The target is a phospholipase from Hyphomicrobiales, possibly a single domain of it: MPDTEFVSPHAPEPLPQSPSGRQWWDLNVRSDAERWAGLNRSGPGLDAFITAELERTGLPAGKLALVGFSQGTMMALHVGLRRPQALAGIIGYSGILAGAEHLKGEIKSRPPVFLAHGTMDQVIPVDALVSSVEALAENEVPRSWHVAHGMAHGIDRTGLSLGAEFLQKRLS

The starting binder is a nanobody (VHH) of 116 residues: QVQLQESGGGLVQPGGSLRLSCAASGDTSGLLLMGWYRQSPGKQRELVATILRSGHTDHVYSVKGRFTISRENAKNAWYLQMNSLKPEDTGVYYCHAFFKGYRQSWGQGTQVTVSS

Folding the sequences together gives this model.
């Protein structure tokens, strides 16, 4: 990926359990309604960041991809699918498409999505991969996935390699 | 408890076809996904195809277009249709089921040998 710039927005809130960690909303929130509210509160910030990066580079939306992990996956899916011009693609590691019941009425574009998840993830159970694929399919979003047998909350070598291949295909 | 039993392996010439079956016995409630894996000689076990509880499927690139994973709900059975077989498809094929609550089960495996 030598012709690709990697840019990482810093999440606005510190993590309570890690002095150097950041979060988009309070990770102790567990209800679907609270997660949804956090996404809608934080989503505009990521959306503005993406717009600013497209303006800075002069690139069209189809030359920008999102990559997320955990909470970052939730943000990438939420914002990316609600942008009017489709991004190149979205990679989500170990996350969930939150608020799937709202997606049909709110979706504005259908960039391809690659999801990867470990079967032994006890932070976000692999059920999230299954439900996310279902929601993407119902909304006609191109999707593929990797199931990492035995992996906990993380990214395995195969998932990383498949994600890199996905990005290379989408950004070339 | 869920027990998985594979069948349908064997010796086949290049270009041939086989249909693997995975039959489940016991309580299959809470199933999230099932996968077919293979272990080639001298290599680690690798994923070949997955099917989610919803019926959505995915296949690794090397078998896409040649292999098809499927499910027959009435029989608690899953299948791997393998067409256009190549010598590199040789190996032991395993089915694997993963359930809510982190329960899982593996079959014993079935040998597929592709040789002239």
């Amino acid at each position: 990926m030598p012709d690709t710039e990697f840019v990482s927005p810093h999440a606005p809130e510190p993590l309570p359990q890690s002095p150097s960690g950041r979060q988009w909303w309070d990770l102790n929130v567990r209800s679907d309604a609270e997660r949804w509210a956090g996404l809608n509160r934080s989503g505009p910030g990521l959306d503005a960041f993406i717009t600013a990066e497209l303006e800075r580079t002069g690139l069209p939306a189809g030359k920008l991809a999102l990559v997320g992990f955990s909470q970052g996956t939730m943000m990438a899916l939420h914002v990316g699918l609600r942008r009017p011009q489709a991004l190149a693609g979205i990679i989500g590691y170990s996350g969930i498409l939150a608020g799937a019941e709202h997606l049909k009425g709110e979706i504005k574009s259908r960039p391809p999505v690659f999801l990867a998840h470990g079967t032994m993830d006890q932070v976000i159970p692999v059920d999230a991969l299954v439900s996310s694929v279902e929601a993407l399919a119902e909304n006609e979003v191109p999707r593929s996935w990797h199931v990492a047998h035995g992996m906990a909350h993380g990214i395995d070598r195969t998932g990383l390699s498949l994600g890199a291949e996905f990005l290379q295909k989408r950004l070339s | 408890q869920v027990q998985l039993q594979e069948s349908g392996g064997g010796l086949v010439q290049p270009g041939g076809s086989l249909r693997l079956s995975c039959a489940a016995s016991g309580d299959t409630s809470g199933l999230l996904l099932m996968g077919w894996y293979r272990q080639s000689p001298g290599k680690q076990r690798e994923l070949v195809a997955t099917i989610l509880r919803s019926g959505h499927t995915d296949h690794v690139y090397s078998v896409k277009g040649r292999f098809t994973i499927s499910r027959e709900n009435a029989k608690n059975a899953w299948y791997l249709q393998m067409n256009s077989l190549k010598p590199e498809d040789t190996g032991v094929y395993y089915c694997h089921a993963f359930f809510k609550g982190y329960r899982q089960s593996w079959g014993q495996g079935t040998q597929v040998t592709v040789s002239s």

The target site has three parts: a helical stretch from Val126 to Glu138 that mixes valines with acidic residues, a strand carrying Trp145 and Val147, and loops that supply Thr119 to Gln122, Pro125 and His149. The nanobody meets the helix and strand mainly with CDR1 and CDR2, and the loops with CDR3, while its framework residues Tyr37 and Trp106 lie against His149. Numbering is sequential along each chain, so here positions up to 116 are the binder's and higher ones are the target's.

All the structures and binding effects that follow come from computation rather than experiment. Each mutant is made from, and compared with, the best design so far, called the reference.

We begin with Phe98Gln in CDR3, where the phenylalanine rests against the target's Thr119, Met120 and Val126. The mutation is predicted to strengthen binding, and the mutant becomes the reference. Gln98 keeps only the contact with Thr119. A polar side chain may suit this spot better than a bulky ring, but the contacts alone do not explain the gain.

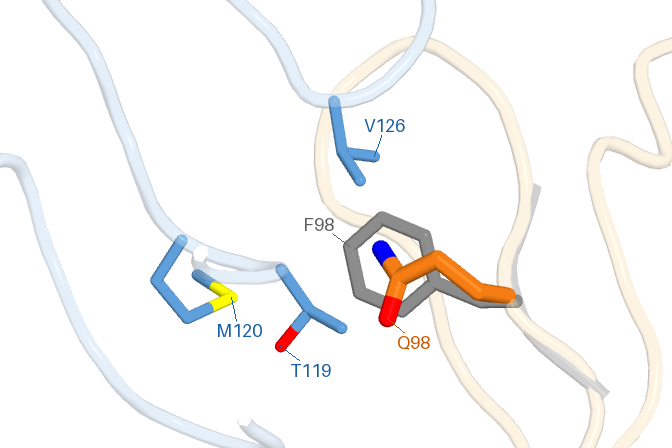
Phe98Gln beside target Thr119, Met120 and Val126, with the old side chain in gray, the new one in orange and target residues in blue. Here and below, any dashes link polar atoms that lie close in one sampled model; some don't hold up in repeat predictions, and the text doesn't count them.

Gln104Glu, also in CDR3, alters a residue that hydrogen-bonds to the target's His149. The predicted effect is positive, and Glu104 joins Gln98 in the reference. The hydrogen bond remains. Glutamate has nearly the shape of glutamine, so the likely difference is its charge, which can make it a stronger acceptor for a histidine NH.

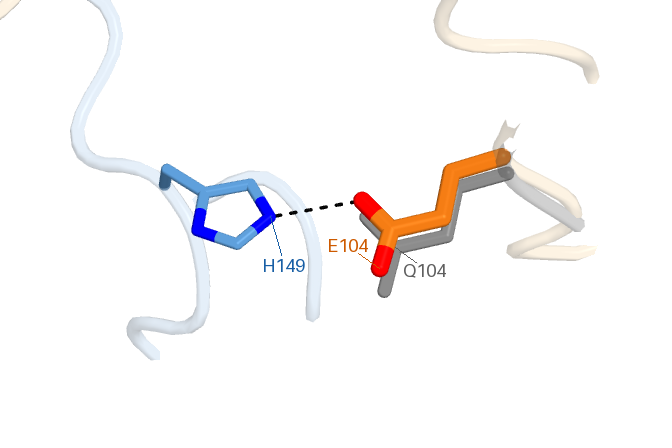
Gln104Glu next to target His149.

The next mutant is Leu32Lys/Thr50Arg/Arg53Ile/Ser54Arg. In CDR1, Leu32 lies against the target's Asp127. In CDR2, Thr50 hydrogen-bonds to Trp145 and touches Val147, Arg53 touches Val130 and forms a salt bridge with Glu134, and Ser54 also meets Glu134. This is a far poorer predicted binder, and the reference stays. The mutant cannot be placed reliably on the target, so there are no new contacts to read. A long arginine at position 50 might crowd the strand, but no single mutation can be blamed.

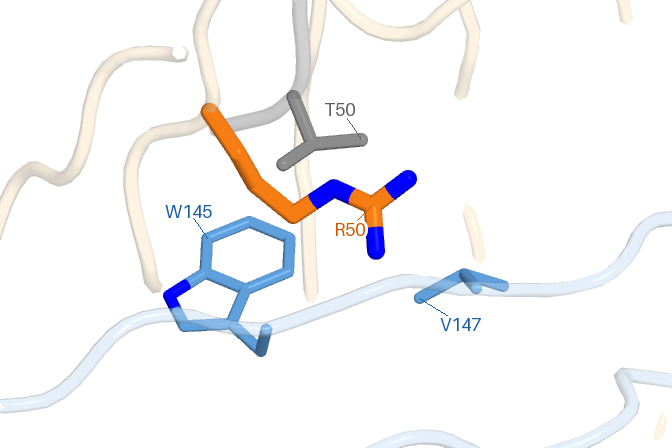
Thr50Arg, one of the four mutations, with target Trp145 and Val147.

Leu33Phe enlarges a CDR1 side chain that touches the target's Val147. Predicted binding is about the same, so Leu33 stays. The ring reaches Val126 as well as Val147, while the binder's Thr50 loses its own contact with Val147. The gain and the loss may offset each other.

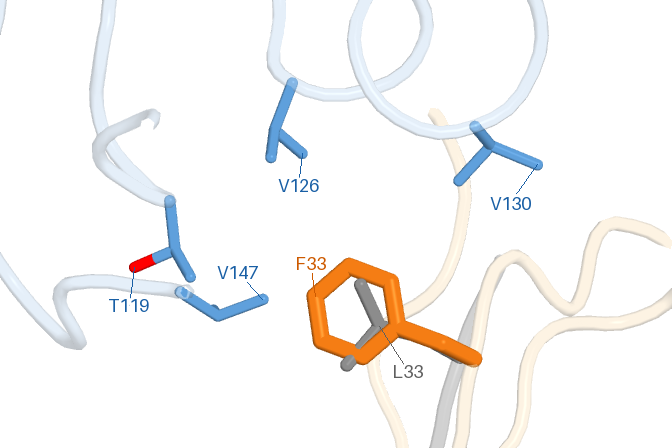
Leu33Phe among target Thr119, Val126, Val130 and Val147.

Asp58Asn removes a charge from CDR2, where the aspartate sits against the target's Ser144 and Trp145 and hydrogen-bonds to the Trp145 backbone. The predicted effect is neutral, and the reference is unchanged. Asparagine preserves all these contacts, and the binder's Leu47 now touches Val147. The position seems to need a hydrogen-bonding group more than a negative charge.

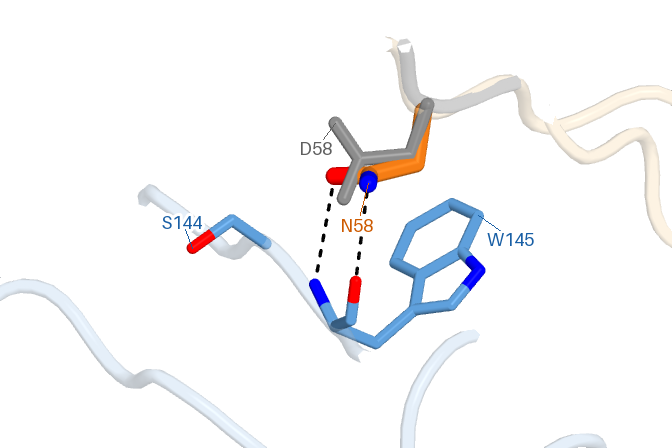
Asp58Asn alongside target Ser144 and Trp145.

Glu104Leu puts a hydrocarbon side chain in place of the glutamate that hydrogen-bonds to the target's His149. It is expected to hurt a great deal and is not kept. Leucine only grazes Met120 and His149, and elsewhere Thr50 loses contact with Val147 and Asp58 with Ser144. Both glutamine and glutamate can bond to the histidine, whereas the leucine side chain cannot, which probably accounts for much of the loss.

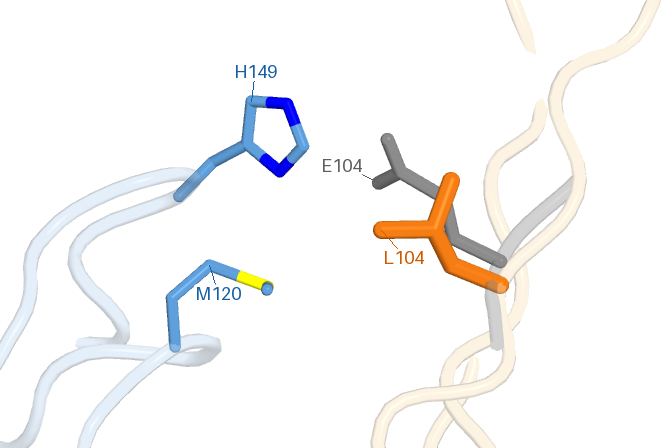
Glu104Leu with target Met120 and His149.

Tyr102Gly removes a CDR3 side chain. The tyrosine lies on the target's Met120 and Gln122 and makes a hydrogen bond to the backbone of Asp121. The mutation is predicted to weaken binding, so Tyr102 remains. Glycine manages only a faint contact with Met120. It leaves the target loop largely uncovered, and its flexibility may also make CDR3 harder to hold in place.

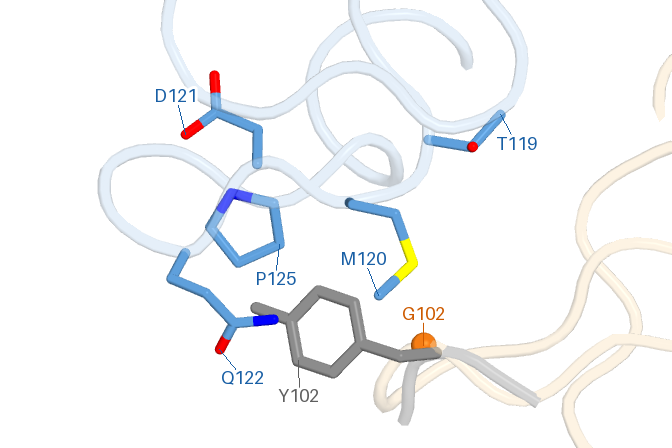
Tyr102Gly by the target loop residues Thr119, Met120, Asp121, Gln122 and Pro125.

Ser54Asn lengthens the small CDR2 residue that touches the target's Glu134. The predicted effect is negative, and the serine stays. Yet Asn54 keeps that contact and adds a hydrogen bond to Glu134, so the contacts do not explain the result. In general, a new surface hydrogen bond need not be a gain, since both partners give up bonds to water to form it.

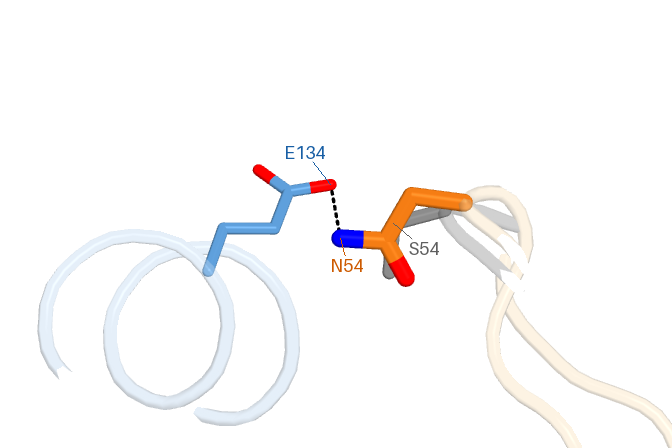
Ser54Asn next to target Glu134.

Arg53Lys exchanges one positive residue for another, where the arginine lies on the target's Val130 and pairs with Glu134. The mutant is neither a better nor a poorer predicted binder, and Arg53 is retained. Lysine still touches Val130 but makes no salt bridge. This suggests that the bridge itself contributes little, or that a positive charge near the acidic helix is enough.

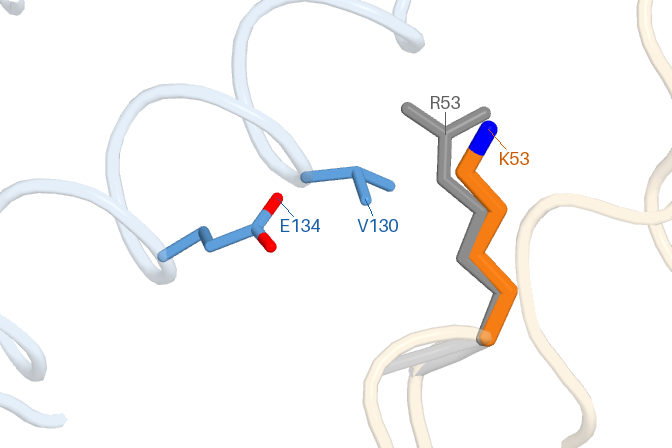
Arg53Lys with target Val130 and Glu134.

Tyr102Phe takes only the hydroxyl from the residue that contacts the target's Met120 and Gln122 and bonds to the Asp121 backbone. It is expected to make little difference, and the reference stands. The hydrogen bond disappears, but the ring lies against Met120, Asp121, Gln122 and Pro125. Read together with the glycine mutant, this points to the ring as the useful part of the tyrosine.

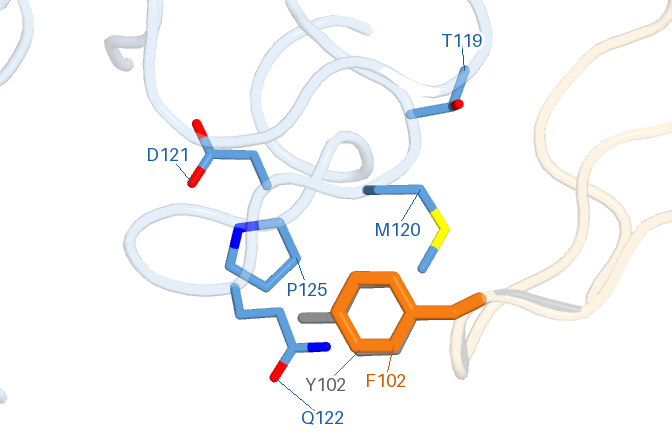
Tyr102Phe by target Thr119, Met120, Asp121, Gln122 and Pro125.

Leu32Gly/Leu33Thr/Leu52His/Tyr102Ile involves all three CDRs. Leu32 touches the target's Asp127, Leu33 touches Val147, Leu52 sits among Val130, Val133 and Trp145, and Tyr102 covers Met120 to Gln122. The combination is predicted to weaken binding greatly and is discarded. No dependable bound arrangement emerges for it. Replacing three leucines with smaller or more polar residues plausibly strips away much of the nonpolar contact, although the share of each mutation is unknown.

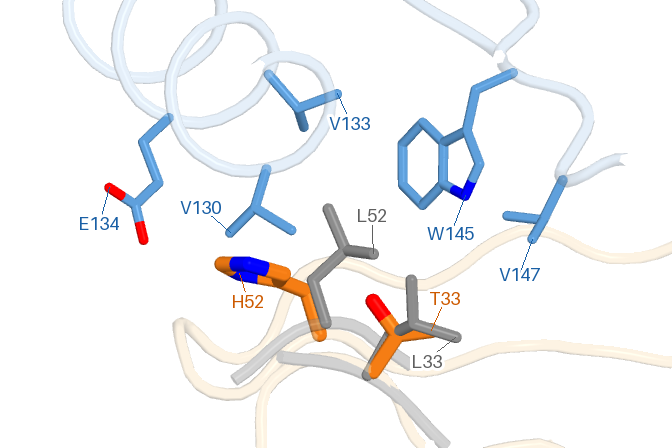
Leu52His and Leu33Thr, superimposed on the reference pose, with target Val130, Val133, Glu134, Trp145 and Val147.

Asp58Val places a branched, nonpolar residue where aspartate touches the target's Ser144 and Trp145 and bonds to the Trp145 backbone. The result is a poorer predicted binder, which is set aside. Valine still touches Trp145, and the binder's His56 gains a contact there, but the hydrogen bond and the Ser144 contact are gone. Since asparagine keeps both and is tolerated, this polar attachment to the strand probably matters.

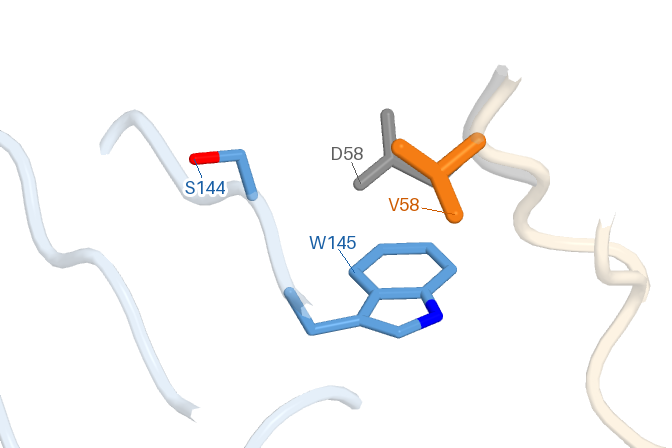
Asp58Val alongside target Ser144 and Trp145.

His96Tyr changes the CDR3 ring that rests against the target's His149. The mutation is expected to hurt, and His96 stays. Tyrosine also touches His149, while the binder's Thr50 loses contact with Val147. The larger ring may shift the surrounding interface, though the contacts offer only weak evidence for that.

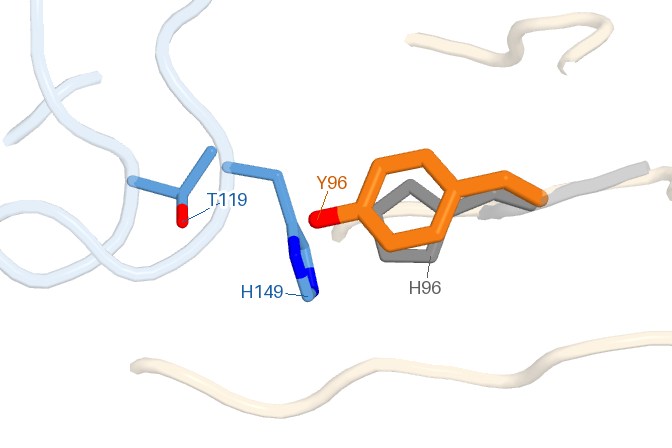
His96Tyr with target Thr119 and His149.

Leu32Gly now comes alone, removing the side chain that lies against the target's Asp127. Its predicted effect is strongly negative, and the leucine is kept. Gly32 merely brushes Val130. Elsewhere, Gln98 gains a contact with Val126 and Thr50 loses the one with Val147. Leucine probably both covers the helix and steadies CDR1. This mutation could be enough to explain the earlier combination that contains it, though that does not show the other three to be harmless.

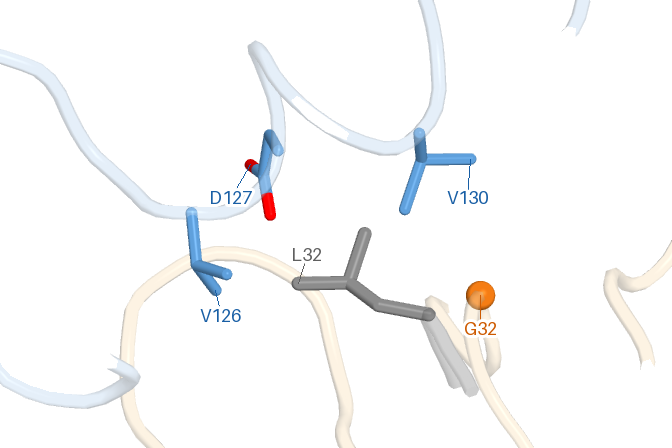
Leu32Gly near target Val126, Asp127 and Val130.

Consider next Met34Val/Ser54Arg/Asp58Asn/Lys100Arg. Met34 in CDR1 has no lasting contact with the target, Ser54 touches Glu134, Asp58 holds the strand at Ser144 and Trp145, and Lys100 in CDR3 only just reaches Asp127. The set is predicted to strengthen binding, and all four mutations enter the reference.

Arg54 still touches Glu134 and forms a salt bridge with Glu138, while Arg100 forms one with Asp127. Asn58 keeps the contact and backbone bond with Trp145 but not the contact with Ser144. Val34 makes no lasting target contact, and His56 no longer touches Ala137. The new salt bridges to the acidic helix are the likeliest source of the gain, as Asp58Asn alone is neutral, but neither arginine is tested by itself. Ser54Arg also belongs to an earlier, far poorer predicted binder, which shows how little a combination says about any one member.

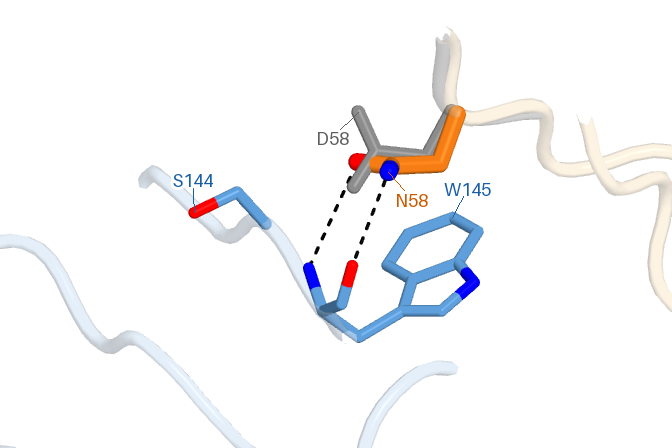
Asp58Asn, one of the four mutations, with target Ser144 and Trp145.

Leu33Phe returns on this new reference, in which the leucine still touches the target's Val147. Once more predicted binding hardly moves, and Leu33 stays. The ring now contacts Val126, Val130 and Val147. Apparently there is room for a larger hydrophobic residue, but leucine already supplies what the position needs.

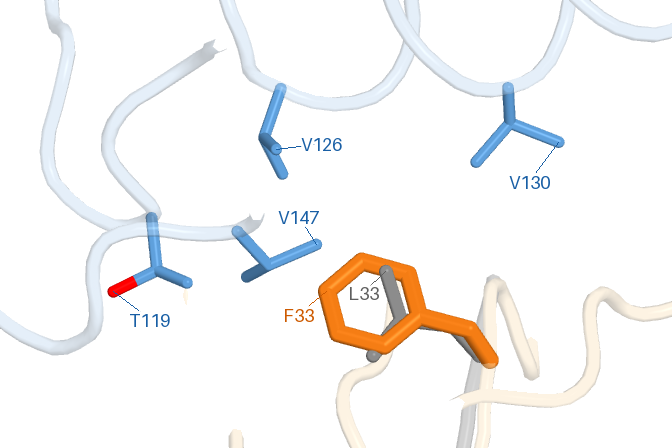
Leu33Phe with target Thr119, Val126, Val130 and Val147.

Gly101Tyr adds a large side chain at a CDR3 position that has no stable contact with the target. It is expected neither to help nor to hurt, and it is not adopted. The tyrosine makes no stable contact either, which is the probable reason that it changes so little.

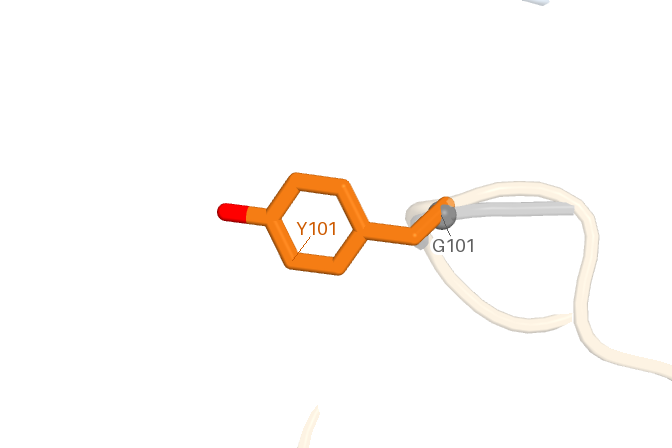
Gly101Tyr, with no target residue close enough to be drawn.

The best design overall is Met34Val/Ser54Arg/Asp58Asn/Phe98Gln/Lys100Arg/Gln104Glu, a far better predicted binder than the starting nanobody, with a confidently modelled interface. Its sequence is: QVQLQESGGGLVQPGGSLRLSCAASGDTSGLLLVGWYRQSPGKQRELVATILRRGHTNHVYSVKGRFTISRENAKNAWYLQMNSLKPEDTGVYYCHAQFRGYRESWGQGTQVTVSS

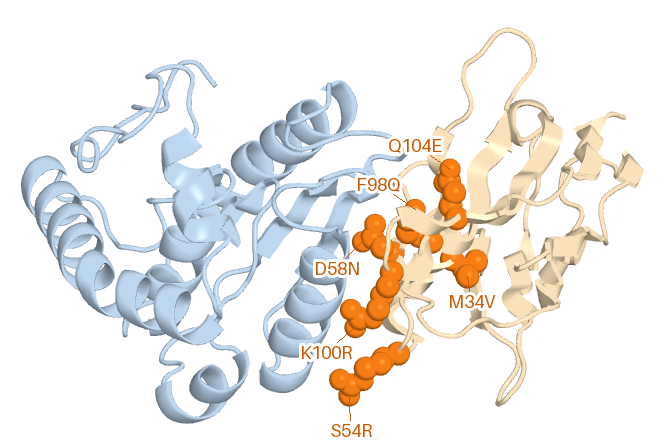
The whole final complex, with the target in pale blue, the binder in pale orange and the side chains that differ from the start as orange spheres.

Against this target, the predictions favor a binder that covers the nonpolar residues of the helix and strand and meets the nearby acids with positive charge. Binder Leu32 lies on the helix, Leu52 covers Val130, Val133 and Trp145, and position 33 accepts leucine or phenylalanine against Val147. Arginines at 54 and 100 pair with the target's Glu138 and Asp127, although they are favored only as part of a set, and position 53 takes arginine or lysine.

Along the strand, Thr50 bonds to the target's Trp145, and the predictions favor aspartate or asparagine at 58 to bond to that residue's backbone. At the loops they favor an aromatic ring at 102, glutamine over phenylalanine at 98, and glutamate at 104, which surrounds the target's His149 together with Tyr37, His96 and Trp106. They argue against glycine at 32 or 102, nonpolar replacements at 58 or 104, tyrosine at 96 and asparagine at 54.